Q: A lone tyrosine sits in a loop at this site on the target, a DUF2695 domain-containing protein from Pseudomonadota. The binder is a nanobody.

Target sequence: MKTALGSRVAFMKTEDRNRKNAWKAQQRQEAQSAFPLSNVLLESLFQSVETRVENEGCDHTYRFTSGWLSDHQLASTPVLDWLAEHGGFCDCEVVANARDHWEQNK

Starting nanobody: QVQLVESGGGLVQPGGSLRLSCAASGFTFSDYVMNWYRQVPGQGLEWVTSILPSGLTRYADSVKGRFTVSRDNPKSTVSLQMNSLKPEDTGVYYCMAFHSSNGDDRHWGQGTQVTVSS

A model of the two together, with the target as the first chain:
Amino acid sequence: MKTALGSRVAFMKTEDRNRKNAWKAQQRQEAQSAFPLSNVLLESLFQSVETRVENEGCDHTYRFTSGWLSDHQLASTPVLDWLAEHGGFCDCEVVANARDHWEQNK
Amino acid sequence: QVQLVESGGGLVQPGGSLRLSCAASGFTFSDYVMNWYRQVPGQGLEWVTSILPSGLTRYADSVKGRFTVSRDNPKSTVSLQMNSLKPEDTGVYYCMAFHSSNGDDRHWGQGTQVTVSS
């Protein structure tokens, strides 16, 4: 009976897909739990830094990132460490690398 | 009176090693990202490496695997171990301190010459 055999194969494929999806959801949730700021604040940070880099260029420091943090009266260490852990060691890398990590997991 | 004083530069043959040091005074060292830049003849100022107050590091691709940056917060020093030196590493190496929460607060040293030549 095709139906009985096909149901076993379909069940096995569905269970494998469910395990993969659960693993991806766990990875995303773990990434989100490490975000140093809310998604609203992180979007504001990335947009502000991107605009400044586009208009004024990157001097390969955190010039615009640290300025944004100071303007919002936010502690710099946890944010800069998180940015650096995801490839953002200067304003252009913040926009290019750390933002991509955030976009994939927000 | 903020000061950053680089030392340890010199003449070395290709394949050799040098260790640069940067002694800082006049500010709270542990609040600053420490950086090494170099001025290579015929090129602009080039970022080499950064080390955050926490000790996290990043390297330019051209030096990755050959250079190691470190910091000693109690002694207010940052060091750059340069191994497997090449002629293209020749230049003036500058230490730069950048305040982690104030984008306008940065300080430069006067530089130390590194010459890699036969």
């Amino acid at each position: 009976m095709k139906t009985a055999l096909g149901s076993r194969v379909a069940f096995m494929k569905t269970e494998d897909r469910n395990r993969k999806n659960a693993w991806k959801a766990q990875q995303r949730q773990e990434a989100q739990s490490a975000f140093p700021l809310s998604n609203v604040l992180l979007e504001s940070l990335f947009q502000s830094v991107e605009t400044r880099v586009e208009n004024e260029g990157c001097d390969h420091t955190y010039r615009f990132t640290s300025g944004w943090l100071s303007d919002h009266q936010l502690a710099s260490t946890p944010v800069l460490d998180w940015l650096a852990e995801h490839g953002g060691f200067c304003d252009c890398e913040v926009v290019a690398n750390a933002r991509d990590h955030w976009e994939q997991n927000k | 009176q903020v000061q950053l004083v680089e030392s340890g530069g010199g003449l070395v043959q290709p394949g050799g090693s040098l260790r640069l040091s940067c002694a800082a005074s006049g500010f709270t060292f542990s609040d600053y990202v420490m950086n090494w830049y170099r001025q290579v003849p015929g090129q602009g100022l080039e970022w080499v490496t950064s080390i955050l107050p926490s000790g996290l590091t990043r390297y330019a691709d051209s030096v990755k695997g050959r250079f190691t940056v470190s910091r000693d917060n109690p002694k207010s020093t940052v060091s750059l171990q340069m191994n497997s030196l090449k002629p293209e590493d020749t230049g003036v190496y500058y230490c730069m301190a950048f305040h982690s929460s104030n984008g306008d607060d940065r300080h430069w040293g006067q530089g130390t010459q590194v010459t890699v030549s036969s």

How should I read the rounds?

A: Every structure and every shift in binding here is computed, not measured. Each round makes one substitution in the template, the best design so far. Numbering runs sequentially along each chain, without an antibody scheme.

Q: The binder's Leu56, in CDR2, rests against the target's Asp81. Where does Leu56 to Met stand relative to the template?

A: Behind it, in the prediction. Methionine reaches the target's Ala84 and Glu85 as well as Asp81, so the contacts alone don't explain the loss.

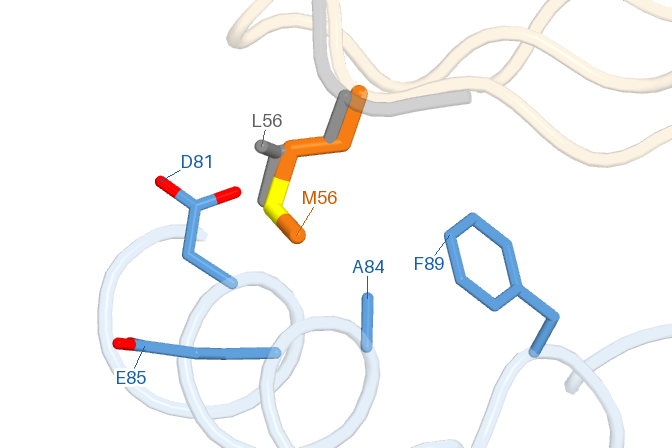
Leu56 to Met, with the old side chain gray, the new one orange, and target residues Asp81, Ala84, Glu85 and Phe89 blue. These views use one predicted model apiece and draw its polar contacts as dashes; a bond that most other predictions lack is treated as absent in the text.

Q: Ser100, in CDR3, hydrogen-bonds to the target's Ser76. Does Ser100 to Phe improve or worsen binding?

A: It greatly worsens predicted binding, and no reliable pose emerges. Phenylalanine lacks the hydroxyl, and its ring is probably too bulky here.

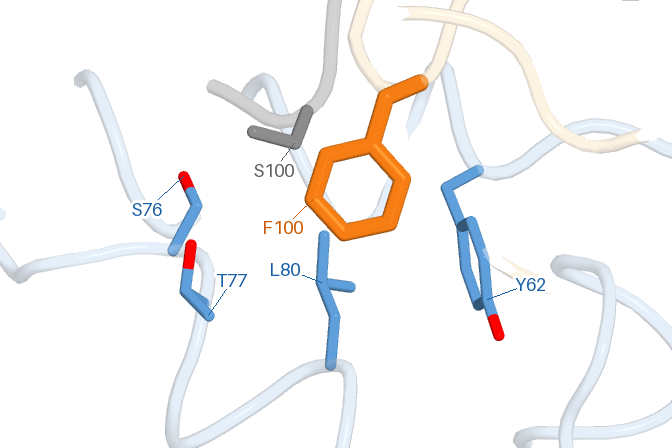
Ser100 to Phe, beside target residues Tyr62, Ser76, Thr77 and Leu80.

Q: Gly103, in CDR3, hydrogen-bonds through its backbone to the target's Ser66. Does Gly103 to Val hurt?

A: Yes, predicted binding suffers badly. The complex becomes uncertain, perhaps because a branched side chain keeps the backbone from approaching Ser66.

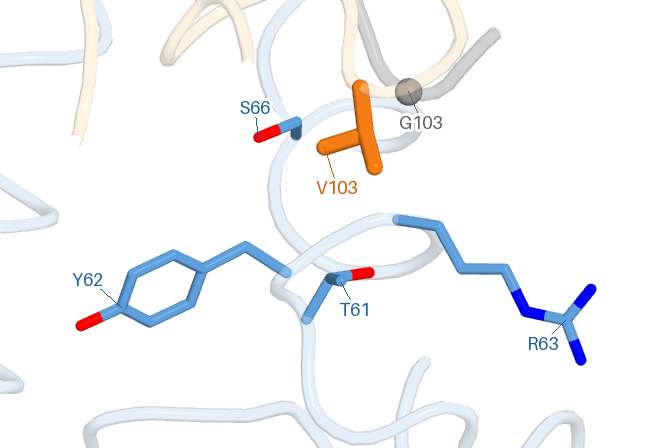
Gly103 to Val, near target residues Thr61, Tyr62, Arg63 and Ser66.

Q: Back at the binder's Leu56, against the target's Asp81, does Leu56 to Arg leave binding better or worse?

A: Worse, as modelled, with no dependable placement. Arginine could in principle pair with aspartate, but a compact nonpolar side chain seems to fit better.

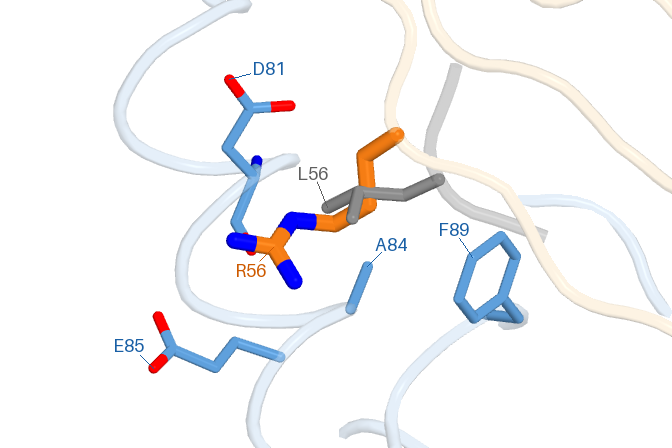
Leu56 to Arg, with target residues Asp81, Ala84, Glu85 and Phe89.

Q: Ser101, in CDR3, only grazes the target's Ser66, Ser70 and Ser76. Is Ser101 to Gln stronger, weaker or unchanged?

A: Essentially unchanged in the prediction, so serine stays. Glutamine hydrogen-bonds to the backbone of the target's Leu74 and leans on Ser76. The cost of stripping water from its amide may cancel that gain.

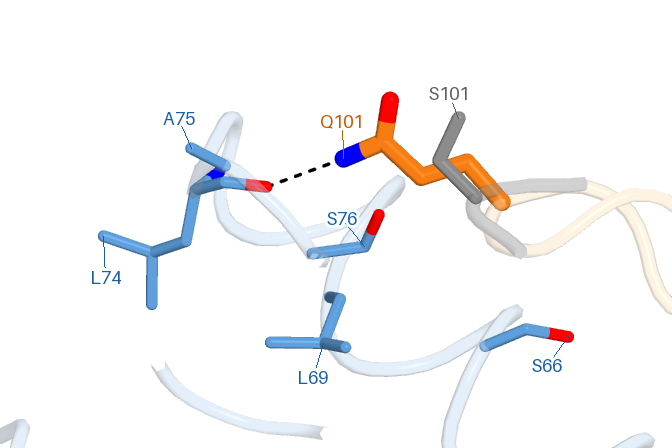
Ser101 to Gln, among target residues Ser66, Leu69, Leu74 and Ser76.

Q: Arg58, in CDR2, lies against the target's Phe89 and forms a salt bridge with its Glu93. After Arg58 to Leu, how well does the nanobody bind?

A: Much less well, by prediction, and its position is unresolved. Leucine cannot form the salt bridge, which is the likely cost.

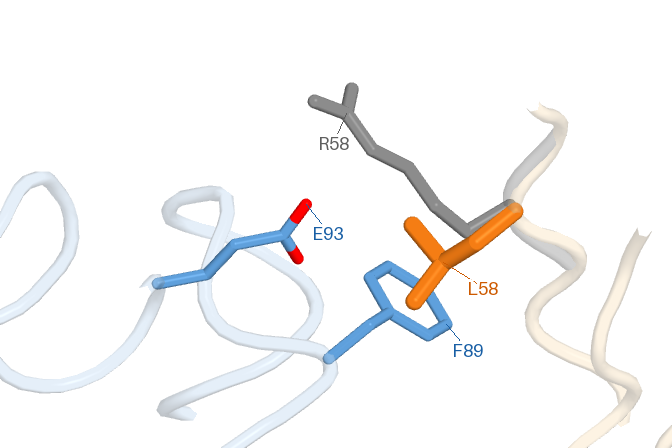
Arg58 to Leu, overlaid on the template's pose beside target residues Phe89 and Glu93.

Q: The binder's Leu56 still touches the target's Asp81. Where does Leu56 to Glu stand?

A: Far behind the template in computed binding, without a trustworthy pose. The target's Asp81 and Glu85 probably repel the added negative charge.

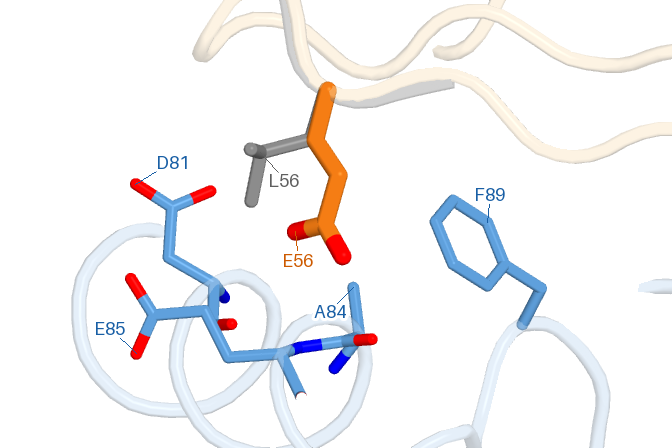
Leu56 to Glu, overlaid on the template's pose near target residues Asp81, Ala84 and Glu85.

Q: Val33, in CDR1, contacts the target's tyrosine, Tyr62. Does Val33 to Ile improve or worsen binding?

A: It improves predicted binding, and Ile33 enters the template. The partner is still Tyr62, while the binder's Phe98 loses contact with the target's Ser66. The extra carbon may cover the ring more snugly, though the contacts don't establish that.

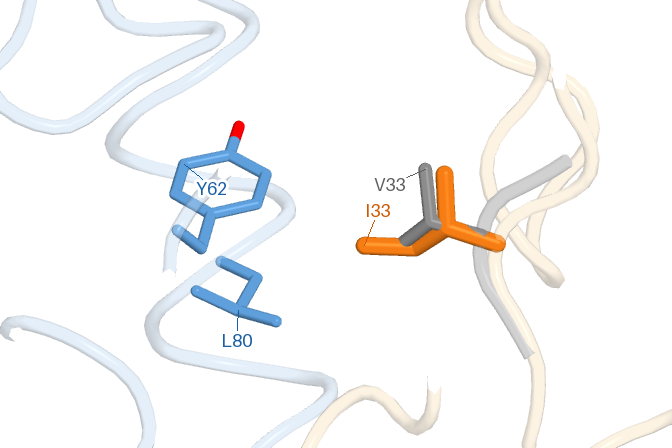
Val33 to Ile, beside target residues Tyr62 and Leu80.

Q: Leu52, in CDR2, nestles against the target's Leu80 and Phe89. Does Leu52 to Val hurt?

A: Yes, modelled binding drops sharply, and the pose is in doubt. Valine may be too short to reach across this hydrophobic patch.

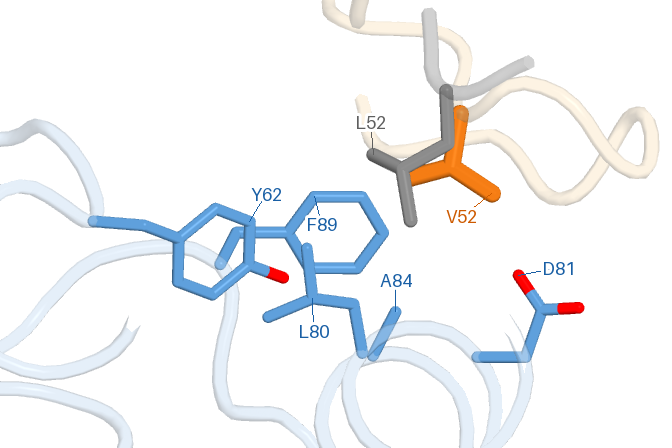
Leu52 to Val, with target residues Tyr62, Leu80 and Phe89.

Q: The binder's Ile33 now sits on the target's Tyr62. Is Ile33 to Asn better or worse?

A: Far worse, the prediction says, with no settled arrangement. Asparagine is similar in size but polar, suggesting that the ring needs a nonpolar partner.

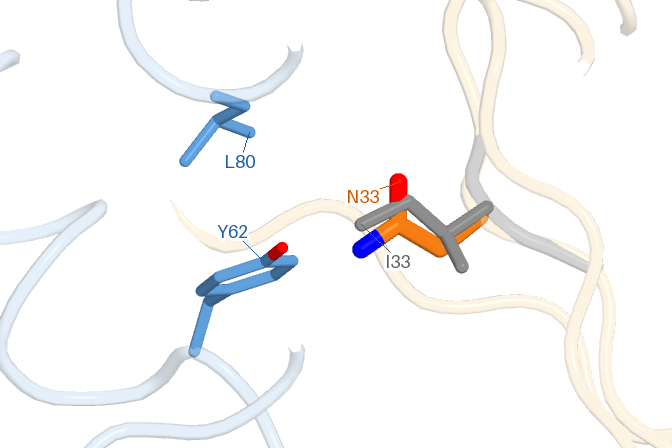
Ile33 to Asn, overlaid on the template's pose beside target residues Tyr62 and Leu80.

Q: The binder's Gly103 has that backbone bond to the target's Ser66. How would you class Gly103 to Leu: stronger, weaker or unchanged?

A: Much weaker, as computed, and it cannot be placed reliably. Together with valine, this suggests either little room for a side chain or a loop shape that needs glycine.

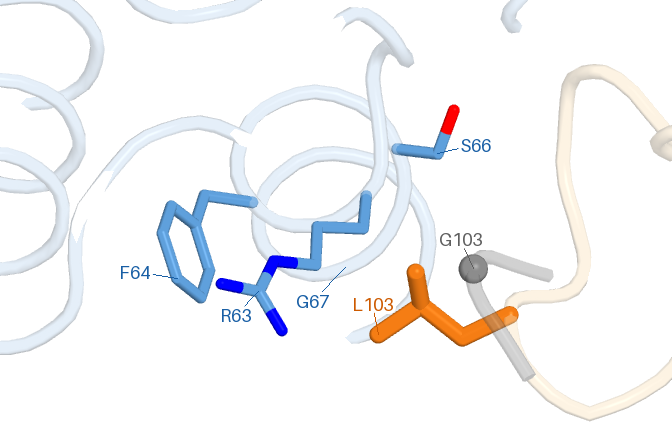
Gly103 to Leu, near target residues Arg63, Phe64, Ser66 and Gly67.

Q: Arg106, in CDR3, forms a salt bridge with the target's Asp59 but lies near its positive Arg63. After Arg106 to Asp, how good is binding?

A: It is expected to be far poorer, and the pose is uncertain. Trading the bridge for repulsion from Asp59 probably outweighs any attraction to Arg63.

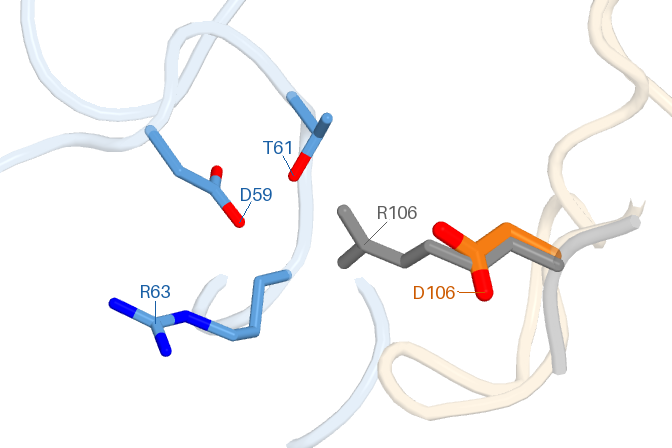
Arg106 to Asp, with target residues Asp59, Thr61 and Arg63.

Q: In the current template, the binder's Ser101 hydrogen-bonds to the target's Ser76. Where does Ser101 to Leu stand?

A: Far ahead in predicted binding, so Leu101 joins Ile33 in the template. Leucine lies against the target's Leu69, Ser70 and Ser76, probably burying nonpolar surface that serine cannot reach.

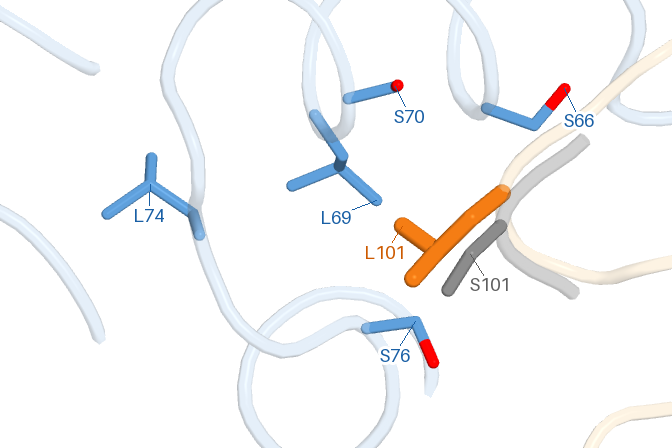
Ser101 to Leu, among target residues Leu69, Ser70, Leu74 and Ser76.

Q: Starting from those contacts, does the binder's Leu101 to Lys improve or worsen things?

A: It worsens modelled binding greatly, so leucine stays. Like glutamine, lysine bonds to the target's Leu74 backbone and touches Ser76, but misses Leu69 and Ser70. That hydrogen bond seems a poor replacement for leucine's packing.

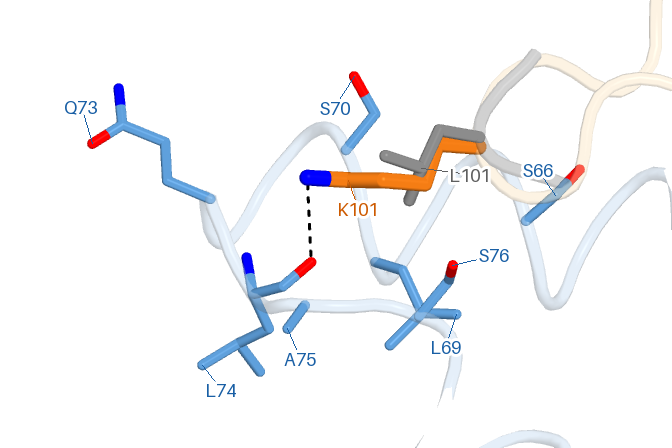
Leu101 to Lys, among target residues Leu69, Ser70, Leu74 and Ser76.

Q: In this template the binder's Leu52 leans on the target's Phe89. Does Leu52 to Tyr hurt?

A: Yes, computed binding suffers heavily, with no convincing pose. Tyrosine may crowd the patch that valine seems to underfill.

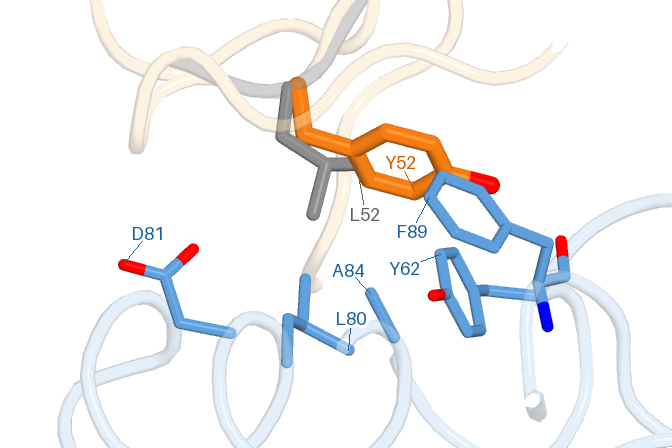
Leu52 to Tyr, overlaid on the template's pose near target residues Tyr62, Leu80 and Phe89.

Q: The binder's Ser100 still hydrogen-bonds to the target's Ser76. Does Ser100 to Thr leave binding better or worse?

A: Better, as predicted, and Thr100 is kept. Threonine preserves the bond and adds contact with the target's Leu80, probably through its methyl group, a far smaller addition than phenylalanine's ring.

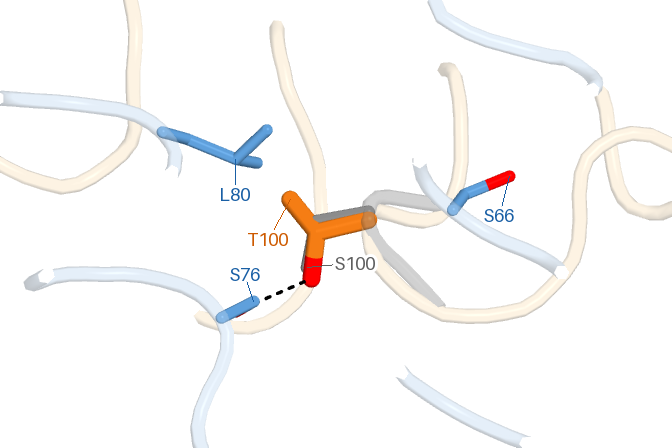
Ser100 to Thr, beside target residues Ser66, Ser76 and Leu80.

Q: Which design comes out best overall?

A: The one combining Val33 to Ile, Ser101 to Leu and Ser100 to Thr. It is predicted to bind far better than the starting nanobody, with a confidently modelled interface.

Its sequence: QVQLVESGGGLVQPGGSLRLSCAASGFTFSDYIMNWYRQVPGQGLEWVTSILPSGLTRYADSVKGRFTVSRDNPKSTVSLQMNSLKPEDTGVYYCMAFHTLNGDDRHWGQGTQVTVSS

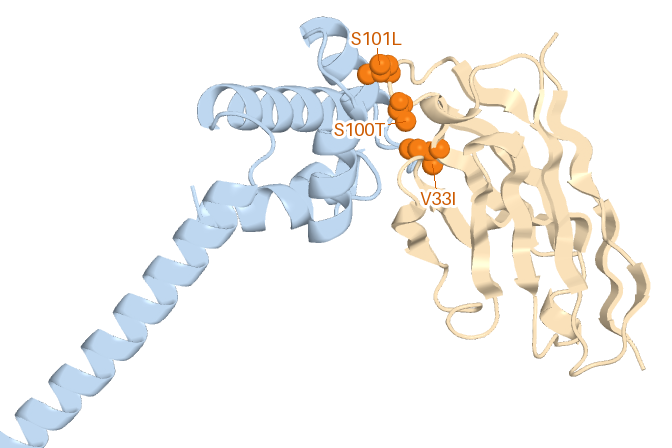
The whole final complex, with the target pale blue, the binder pale orange and side chains that differ from the start as orange spheres.

Q: So what does this target want from a binder?

A: The predictions favor closely fitted aliphatic side chains: the binder's Ile33 on the target's Tyr62, Leu52 on its Leu80 and Phe89, Leu56 against its Asp81, and Leu101 across its Leu69, Ser70 and Ser76.

Around these, they favor a small hydroxyl-bearing residue at binder position 100, preferably threonine, and glycine at 103. The binder's Arg58 and Arg106 pair with the target's Glu93 and Asp59 respectively. Its Ser54 and Phe98 also meet the target, though no substitution probes them.

The predictions argue against bulk at binder positions 100 and 103, a shorter or aromatic residue at 52, and polar replacements for Ile33 or Leu101. They also disfavor removing either arginine's positive charge, or placing a charge at 56, especially a negative one.